# Binder design against an Immunity 50 family protein

The binder covers two strand edges of its target, the hydrophobic side chains beside them and the adjoining loops. The target is an Immunity 50 family protein from an unclassified Streptomyces, and the sequence may represent just one domain. The binder is a 73-residue minibinder. All structures and binding effects here come from computation, not experiment.

Target sequence: MDNATWPTFLSDPRKVLDLYDQPPALDRCDLFYVHIDERDTSITFGFDTSELPAHPRQKWKEKPFNSIRFFISFTGTSQLHVNGWESPGQKNVGISRDSEDELRVQVASDGSSLSFRAKSASVTHSTAQLTASDSYP

Starting binder: MEVDVEELLRELKDKAVRELGLDSSKYTVSAILSRRRGRRGVLVARVFLQNRETGEIKAAIVTLRLSRRRRSQ

Backbone model:
């Protein structure tokens, strides 16, 4: 399993590859956020990582930061399987291509799991932050 | 629990509109799954209801028991 290849599944991999020579593996990131939206049948994951980009945005260089927060939005989702959702400790996160038109997304940890199919994935935004703030939703 | 995304959202919406006393047909739904400790078979979510005409957003916290909602045997 090669979790570091996940940008190849994005509609625009440059959103990540412009920042990172070696993208952080998703299972080394803190999956802190899962949002499900009726309007476009989307599921959005929010990740925090302490792996800092080799090519940070110019705006980020103006203030100290020790982490990057980024969001991956999956659209055209179907076949959702959920068996609990616990605090965001270590989770195995994987994205694979089941067919030409579909991705399979899986998240698992002890006692919880979430999986679904999606037609596309994109990084919607990323920000630099200094963790010690109480910014969780 | 094995459900379609739309079925999960419908169940969350139904509970949220009942709690808030709202007309389900007037709102769209989205939800953030809670990061706080849940138990196996239990889902806690912060549910957002947006009025289709005005754009106003209302929110409720909803708990679902997942094991009673499986589609497959």
């Amino acid at each position: 399993m090669d979790n570091a290849t996940w940008p190849t599944f994005l509609s625009d991999p440059r959103k990540v590859l412009d920042l990172y020579d070696q993208p952080p593996a998703l299972d080394r990131c803190d999956l802190f956020y899962v949002h499900i939206d009726e309007r476009d049948t989307s599921i959005t994951f929010g990740f925090d990582t302490s792996e800092l980009p080799a090519h940070p945005r110019q705006k980020w260089k103006e203030k100290p930061f020790n982490s990057i927060r980024f969001f991956i939005s999956f659209t055209g989702t179907s076949q959702l399987h959920v068996n609990g959702w616990e605090s965001p400790g270590q989770k195995n996160v994987g994205i694979s291509r089941d067919s030409e038109d579909e991705l399979r997304v899986q998240v698992a940890s002890d006692g919880s799991s979430l999986s679904f199919r999606a037609k596309s994935a994109s990084v919607t935004h990323s920000t630099a932050q200094l963790t010690a703030s109480d910014s969780y939703p | 629990m094995e459900v379609d995304v739309e079925e999960l959202l419908r169940e969350l919406k139904d509970k949220a509109v009942r709690e808030l006393g709202l007309d389900s047909s007037k709102y769209t739904v989205s939800a953030i799954l809670s990061r706080r400790r849940g138990r196996r078979g239990v889902l806690v979510a912060r549910v957002f209801l947006q009025n289709r005409e005005t754009g106003e957003i209302k929110a409720a916290i909803v708990t679902l028991r997942l094991s009673r909602r499986r589609r497959s045997q």

In the starting model, M1 and I3's predecessor V3 of the binder's first strand form backbone hydrogen bonds with target V82 and L80. In its second strand, V29, A31 and L33 pair likewise with target E38, I36 and V34. Its helix lays V5, L8 and L9 over a patch that includes target I36, T41 and L80. Each trial modifies the running best, initially this starting design, and is compared with it.

## The helix and the second strand

Trial 1 makes the helix change E6A, which is predicted to be tolerated, with about the same rank. The glutamate only grazes target T41, and alanine has no lasting contact, so this side chain appears to contribute little here. The change is not kept.

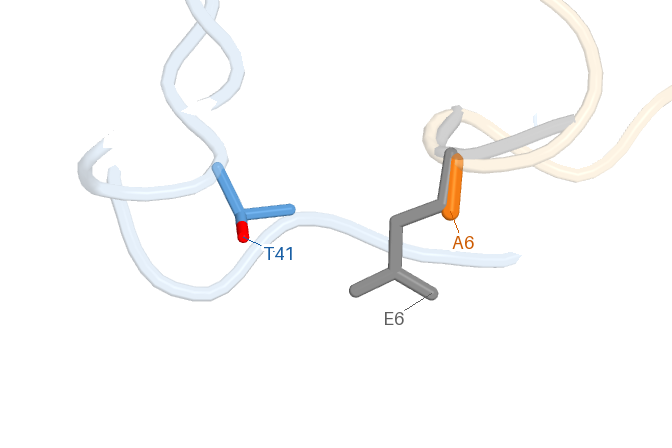
E6A beside target T41, with the old side chain in gray, the new one in orange and the target in blue. Dashes in these pictures mark polar contacts in a single prediction; the text counts only contacts that most of the models share.

Trial 2 combines L33W in the second strand with L43D in the third, and ranks far lower. Binder L33 rests against target V34, I36 and W85, while binder L43 just reaches W85. The variant cannot be placed reliably on the target. Crowding by tryptophan or a carboxylate beside this hydrophobic patch could each be responsible.

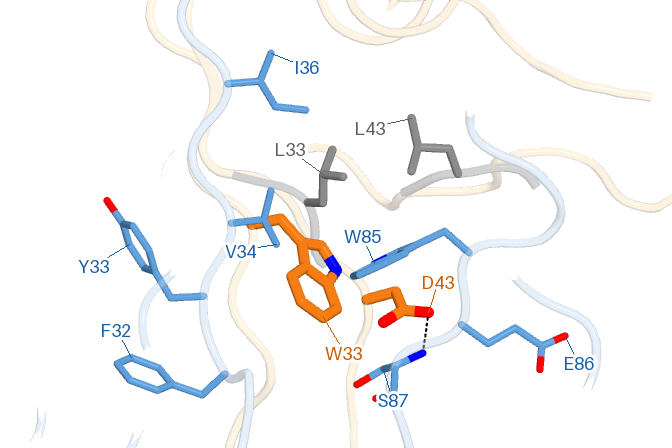
L33W and L43D, with target residues including V34, I36 and W85.

Trial 3 pairs I32A in the second strand with the loop change L66V, giving a much poorer predicted binder. Binder I32 covers target Y33 and H35, and binder L66 meets target V82. Both replacements are smaller and may give up useful packing, but there is no dependable model of the new complex to confirm it.

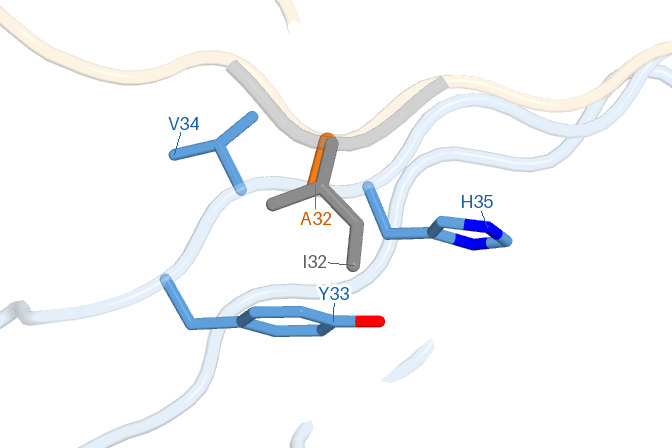
I32A near target Y33, V34 and H35.

## The helix and the loop after the second strand

In trial 4, K15R in the helix and R35P in the loop are together predicted to be very damaging. Binder K15 has no stable target contact, whereas binder R35 lies against target F32 and P88. Proline restricts the backbone and could disturb the strand pairing just before it, although the variant's position is uncertain and the changes are not separated.

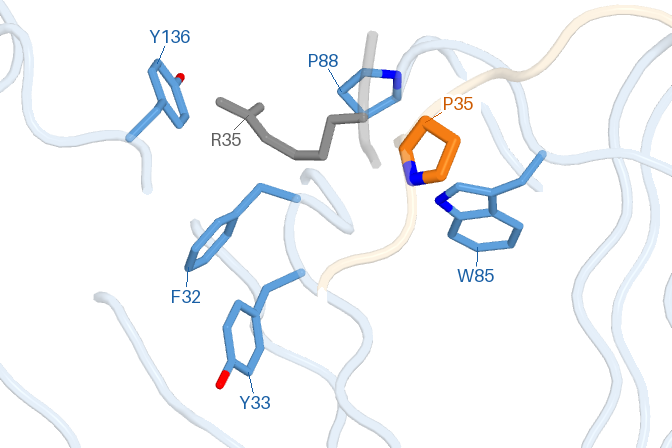
R35P laid onto the earlier design's pose, near target F32, Y33, W85 and P88.

Trial 5 introduces L9Y and R35K, and the variant is predicted to bind more weakly. Binder position 9, in the helix, moves from target I36 and E38 to target F32 and R69, while binder position 35 leaves target F32 and P88 for I36. The binder has docked differently, perhaps because tyrosine fits poorly in leucine's place. The starting design remains the running best.

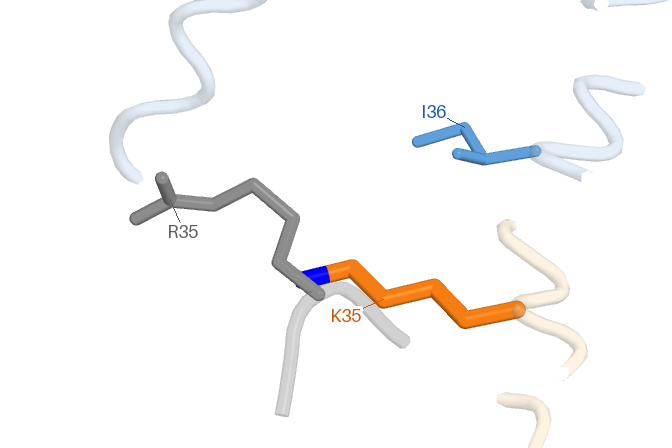
R35K beside target I36, with the old binder laid onto the new pose.

## The first strand and the target edge around L80

Trial 6 combines V3I in the first strand with the loop change R36K, and ranks higher. Binder I3 keeps the backbone bond to target L80 and now also packs against that residue. Binder position 36 stays peripheral, trading glancing contacts with target W85 and S87 for one with E86. Isoleucine's extra carbon against a leucine is a plausible source of the gain, though it is not tested alone. Both changes enter the running best.

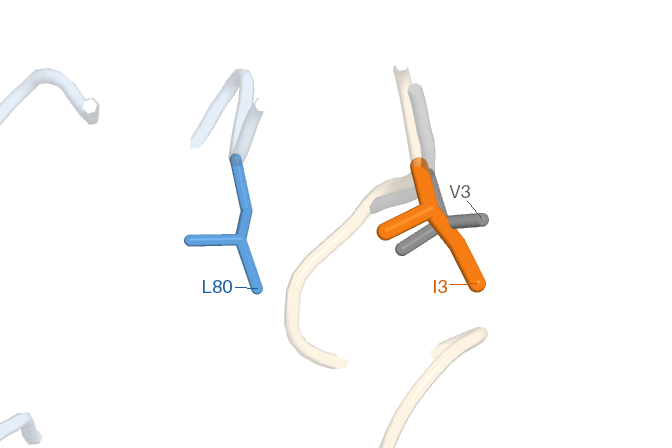
V3I beside target L80.

With E2I in the first strand and R52M in a loop, the trial 7 variant is expected to be a weaker binder. Isoleucine rests on target H81 as glutamate does, and binder position 52 loses its faint contact with target E38. Binder M1 gains a hydrogen bond to target N83, but packing is lost between binder I3 and target L80, and between binder V5 and target T41 and T77. These neighbouring losses may outweigh the new bond.

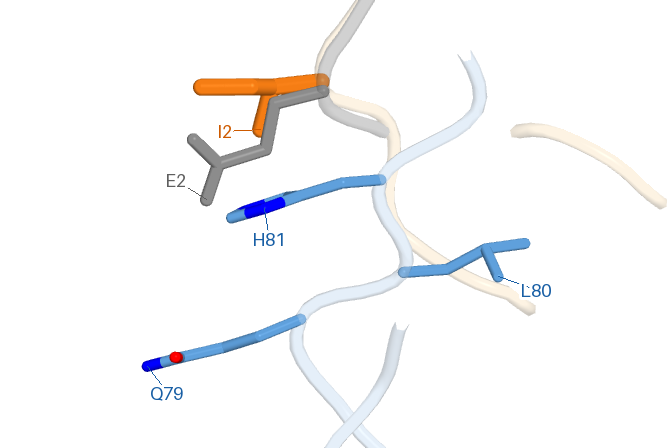
E2I alongside target Q79, L80 and H81.

Trial 8 places D4F between the first strand and the helix, and is predicted to be strongly damaging. Aspartate brushes target Q79, and phenylalanine makes similarly slight contact with target L80 and H81. However, binder M1 and I3 lose their backbone bonds to target V82 and L80, and the I3 packing goes too. The bulky ring seems to cost the strand its pairing while burying little in return.

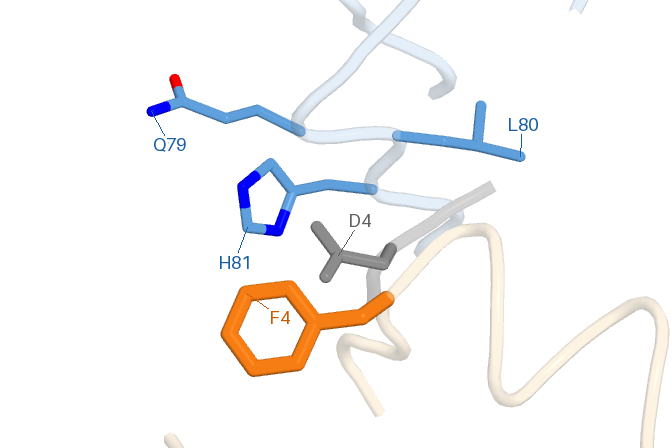
D4F near target Q79, L80 and H81.

## The central strand pairing and the binder's tail

Trial 9, A31G in the second strand, ranks far below the running best. Binder A31 pairs through its backbone with target I36, and the glycine variant has no well-defined placement. Glycine can form the same hydrogen bonds, but its flexibility may make the strand less likely to hold the required shape.

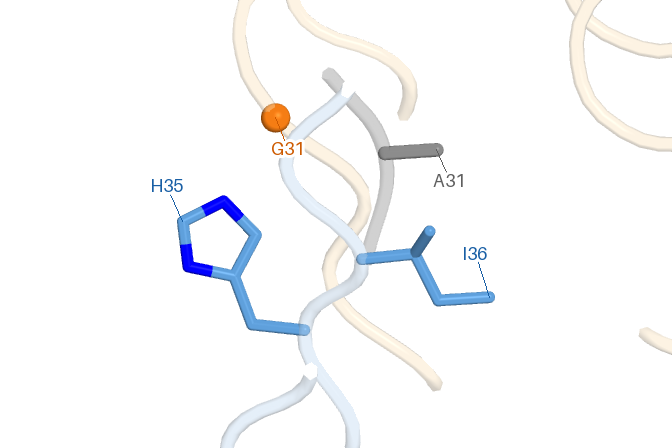
A31G next to target H35 and I36.

Trial 10 makes R69L in the binder's tail and leaves predicted binding essentially unchanged. Neither side chain engages the target consistently. Binder V5 loses contact with target T77, and binder S34 its hydrogen bond to target W85, at no evident cost. The running best keeps its arginine.

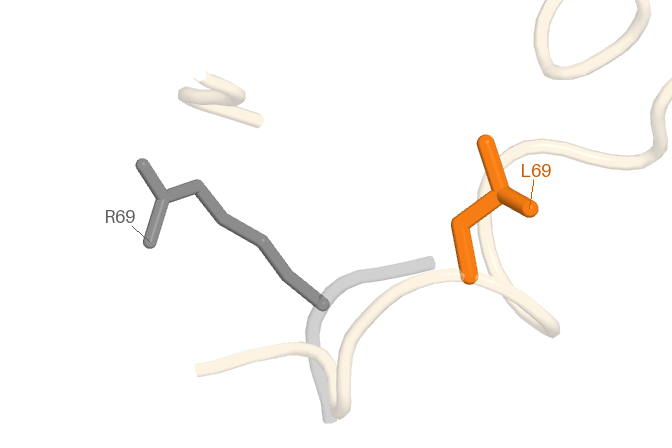
R69L with the old binder laid onto the new pose and no target residue close enough to draw.

Trial 11 puts V29H and A31W into the second strand, producing a far poorer predicted binder. Binder V29 both hydrogen-bonds to and lies against target E38, and binder A31 pairs with target I36. No trustworthy complex emerges for the variant. The larger rings may not fit where the two backbones must approach closely.

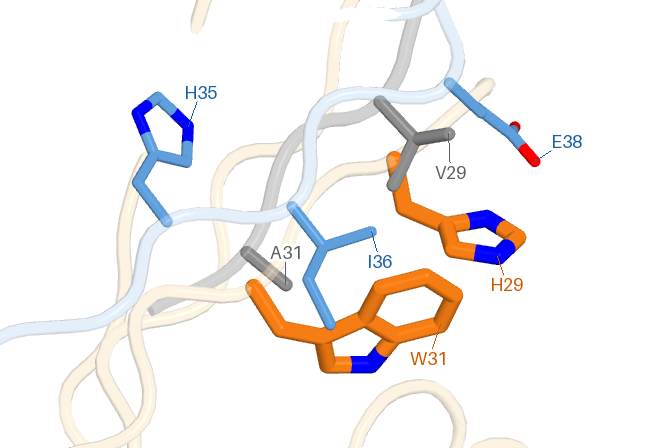
V29H and A31W with target H35, I36 and E38.

The single change S30L in trial 12 is predicted to weaken binding greatly. In the same strand, binder S30 hydrogen-bonds to target H35 and sits against both H35 and D37. Leucine removes the hydroxyl and brings nonpolar bulk to a polar spot. That may explain the result, although the variant's contacts cannot be established. The running best is still the design from trial 6.

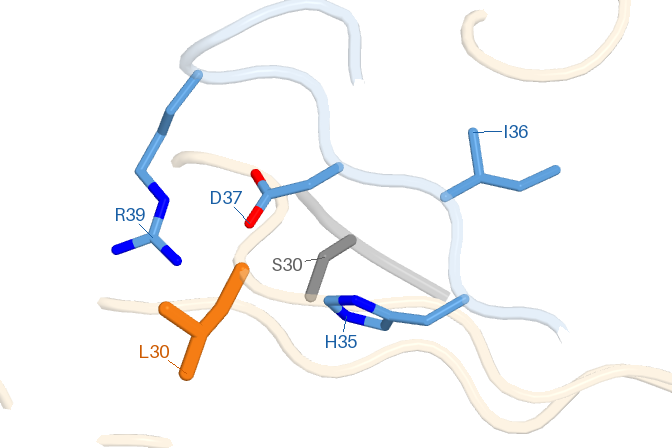
S30L laid onto the earlier design's pose, near target H35, D37 and R39.

## The helix face over target I36 and L80

Trial 13 makes the helix change L8F, and the variant is predicted to bind more tightly. Leucine contacts target L80, while phenylalanine reaches both L80 and I36. Nearby, binder V5 shifts from target L80 to S78. The ring appears to help by bridging hydrophobic residues from the two target strands that the binder pairs with. L8F is carried forward.

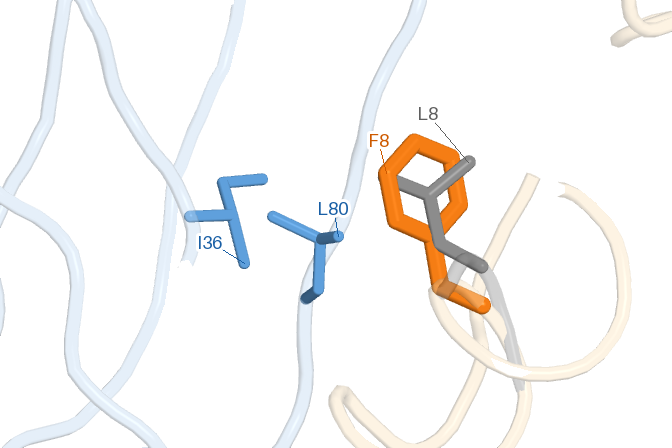
L8F with target I36 and L80.

Trial 14 changes the same helix with E6K and K13T, and ranks much lower. Binder E6 skims target T41, and lysine skims both T41 and E38. Threonine loses the marginal contact of binder K13 with target E38, while binder R52 gains a salt bridge to that glutamate. These small differences do not account for so large a drop.

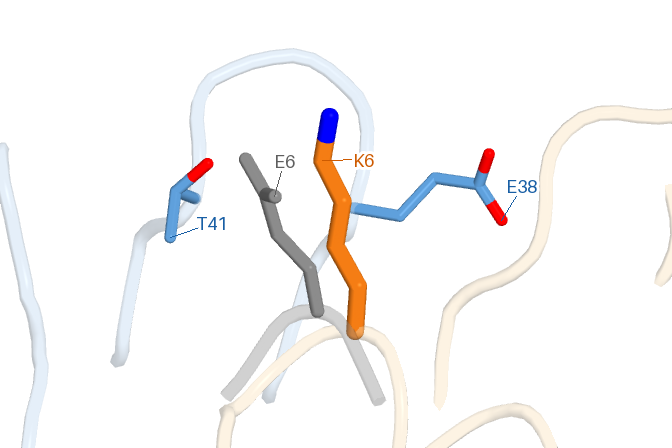
E6K near target E38 and T41.

## The target loops around R39 and W85

In trial 15, T28I in the second strand and R35M in the following loop are together predicted to be advantageous. Isoleucine retains threonine's contact with target R39 and adds E38. Binder R35 by now only grazes target E86 and S87, whereas methionine settles against target L31, F32 and W85, a hydrophobic group well suited to a flexible, uncharged side chain.

Elsewhere, binder R37 now meets target P88, binder G38 forms a backbone bond with target E86, and binder E6 rests on target T41, while binder L66 loses contact with target N83. Either change could supply the benefit, and both join the running best.

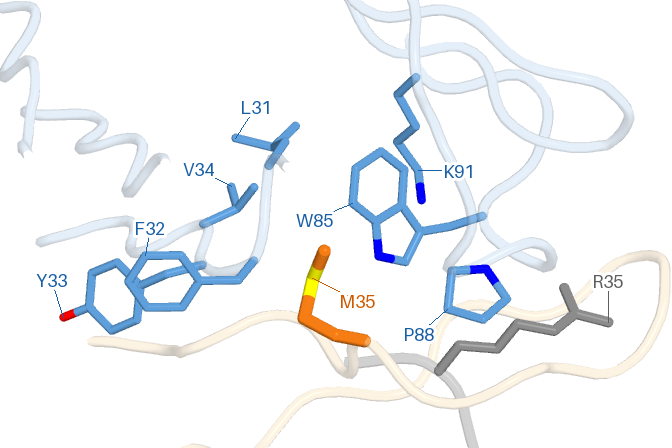
R35M near target L31, F32, W85 and P88, with the old binder laid onto the new pose.

Trial 16 pairs Q50D in the third strand with the loop change L66G, and is expected to give a much weaker binder. Aspartate turns a hydrogen bond with target R39 into a salt bridge, but glycine abandons the leucine's packing against target V82 and G84. Binder K13 gains a salt bridge to target E38 and binder M35 reaches target V34, while binder E6, L33 and G38 lose their contacts with target T41, W85 and E86, respectively. Lost hydrophobic cover is a plausible cause that also fits trial 3, though neither trial isolates position 66.

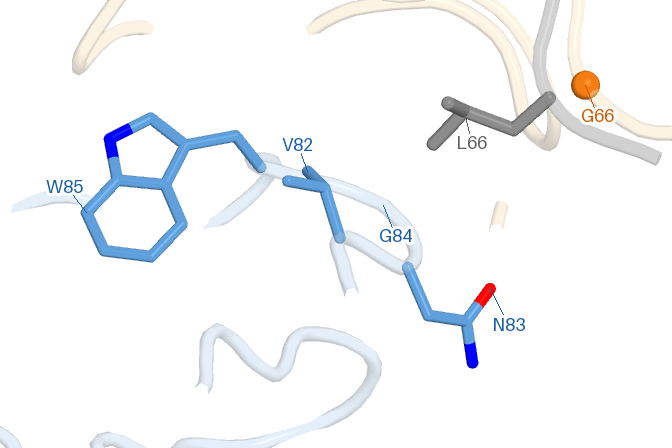
L66G beside target V82, N83, G84 and W85.

Trial 17 combines S30R and M35W, and ranks far lower. Arginine keeps the serine's contacts with target H35 and D37 but brings a positive charge close to target R39. Tryptophan retains target L31 and W85, gives up F32, and reaches V34, P88 and K91. Despite some gains elsewhere, binder L33 and S34 lose their contacts with target W85, and binder I28 loses target E38. Charge repulsion, a loop displaced by the larger ring, or both could be at work.

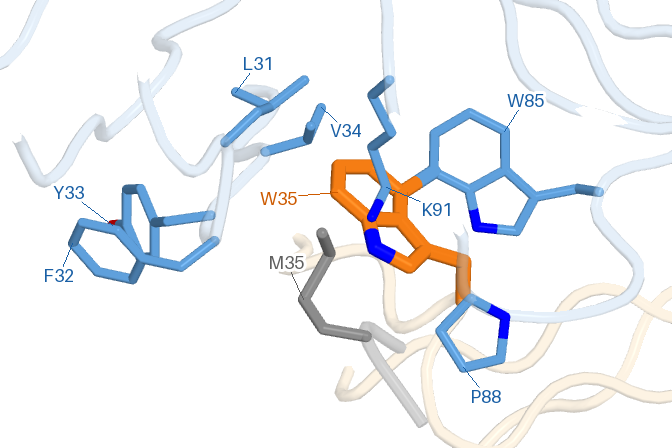
M35W among target residues including L31, V34, W85, P88 and K91.

The loop change R37V in trial 18 is predicted to be severely damaging. Binder R37 lies against target P88, and with valine the binder finds no reliable position. A short, branched side chain may lack the reach or alter the loop's shape, but that contact alone hardly explains the size of the effect.

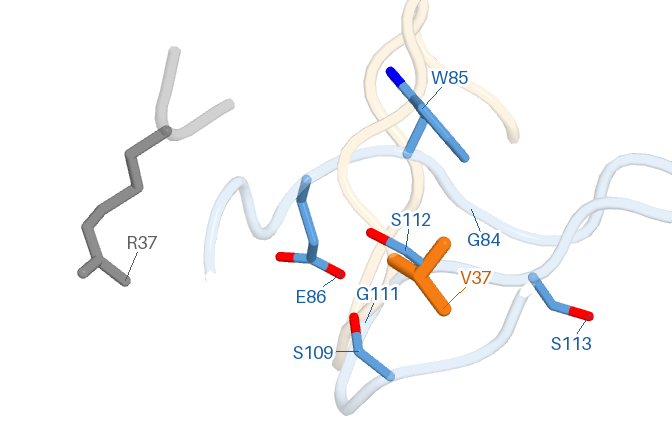
R37V laid onto the earlier design's pose, with target residues including G84, W85 and E86.

## The contacts at target H81 and E38

Trial 19 makes E2N in the first strand and K13H in the helix, and the variant is predicted to bind far more weakly. Binder E2 leans on target H81, and binder K13 lies at the fringe of target E38. Both changes remove a charge that may complement these neighbours, but the variant's placement is too uncertain to identify a cause.

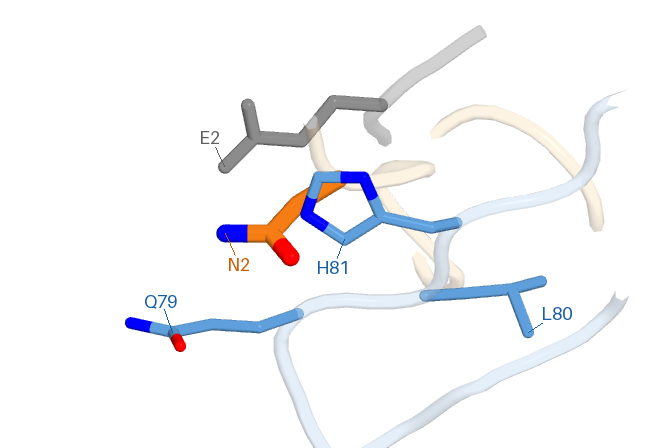
E2N laid onto the earlier design's pose, beside target Q79, L80 and H81.

## The whole interface

The overall best is the design from trial 15, which carries V3I, L8F, T28I, R35M and R36K. It ranks far higher than the starting binder, and its interface is predicted with confidence.

Final binder: MEIDVEEFLRELKDKAVRELGLDSSKYIVSAILSMKRGRRGVLVARVFLQNRETGEIKAAIVTLRLSRRRRSQ

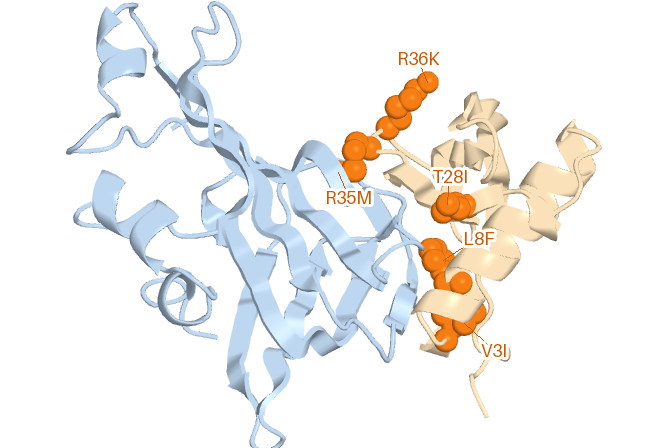
The final complex, with the target in pale blue, the binder in pale orange and the side chains that differ from the start as orange spheres.

The predictions favor a binder that pairs with both target strand edges: binder positions 1 and 3 with target V82 and L80, and binder positions 29, 31 and 33 with target E38, I36 and V34. Within the second strand, they prefer a small polar serine at 30 and alanine at 31, with the aliphatic residues at 29, 32 and 33 left in place.

Around this pairing, they favor hydrophobic side chains sized to their sites. The clearest case is phenylalanine at binder position 8, spanning target I36 and L80. Support for isoleucine at binder positions 3 and 28, methionine at 35 and leucine at 66 comes only from paired changes. Arginine at binder position 37, against target P88, is also worth retaining.

The predictions argue against phenylalanine at binder position 4, leucine at 30, glycine at 31 and valine at 37. With less certainty about the individual cause, they also discourage large rings at 29, 31, 33 or 35, proline at 35, arginine at 30, aspartate at 43, a smaller residue at 66, and replacing binder E2 or K13. A new salt bridge or a broader contact is not enough in itself: the favored designs add packing while leaving both strand pairings intact.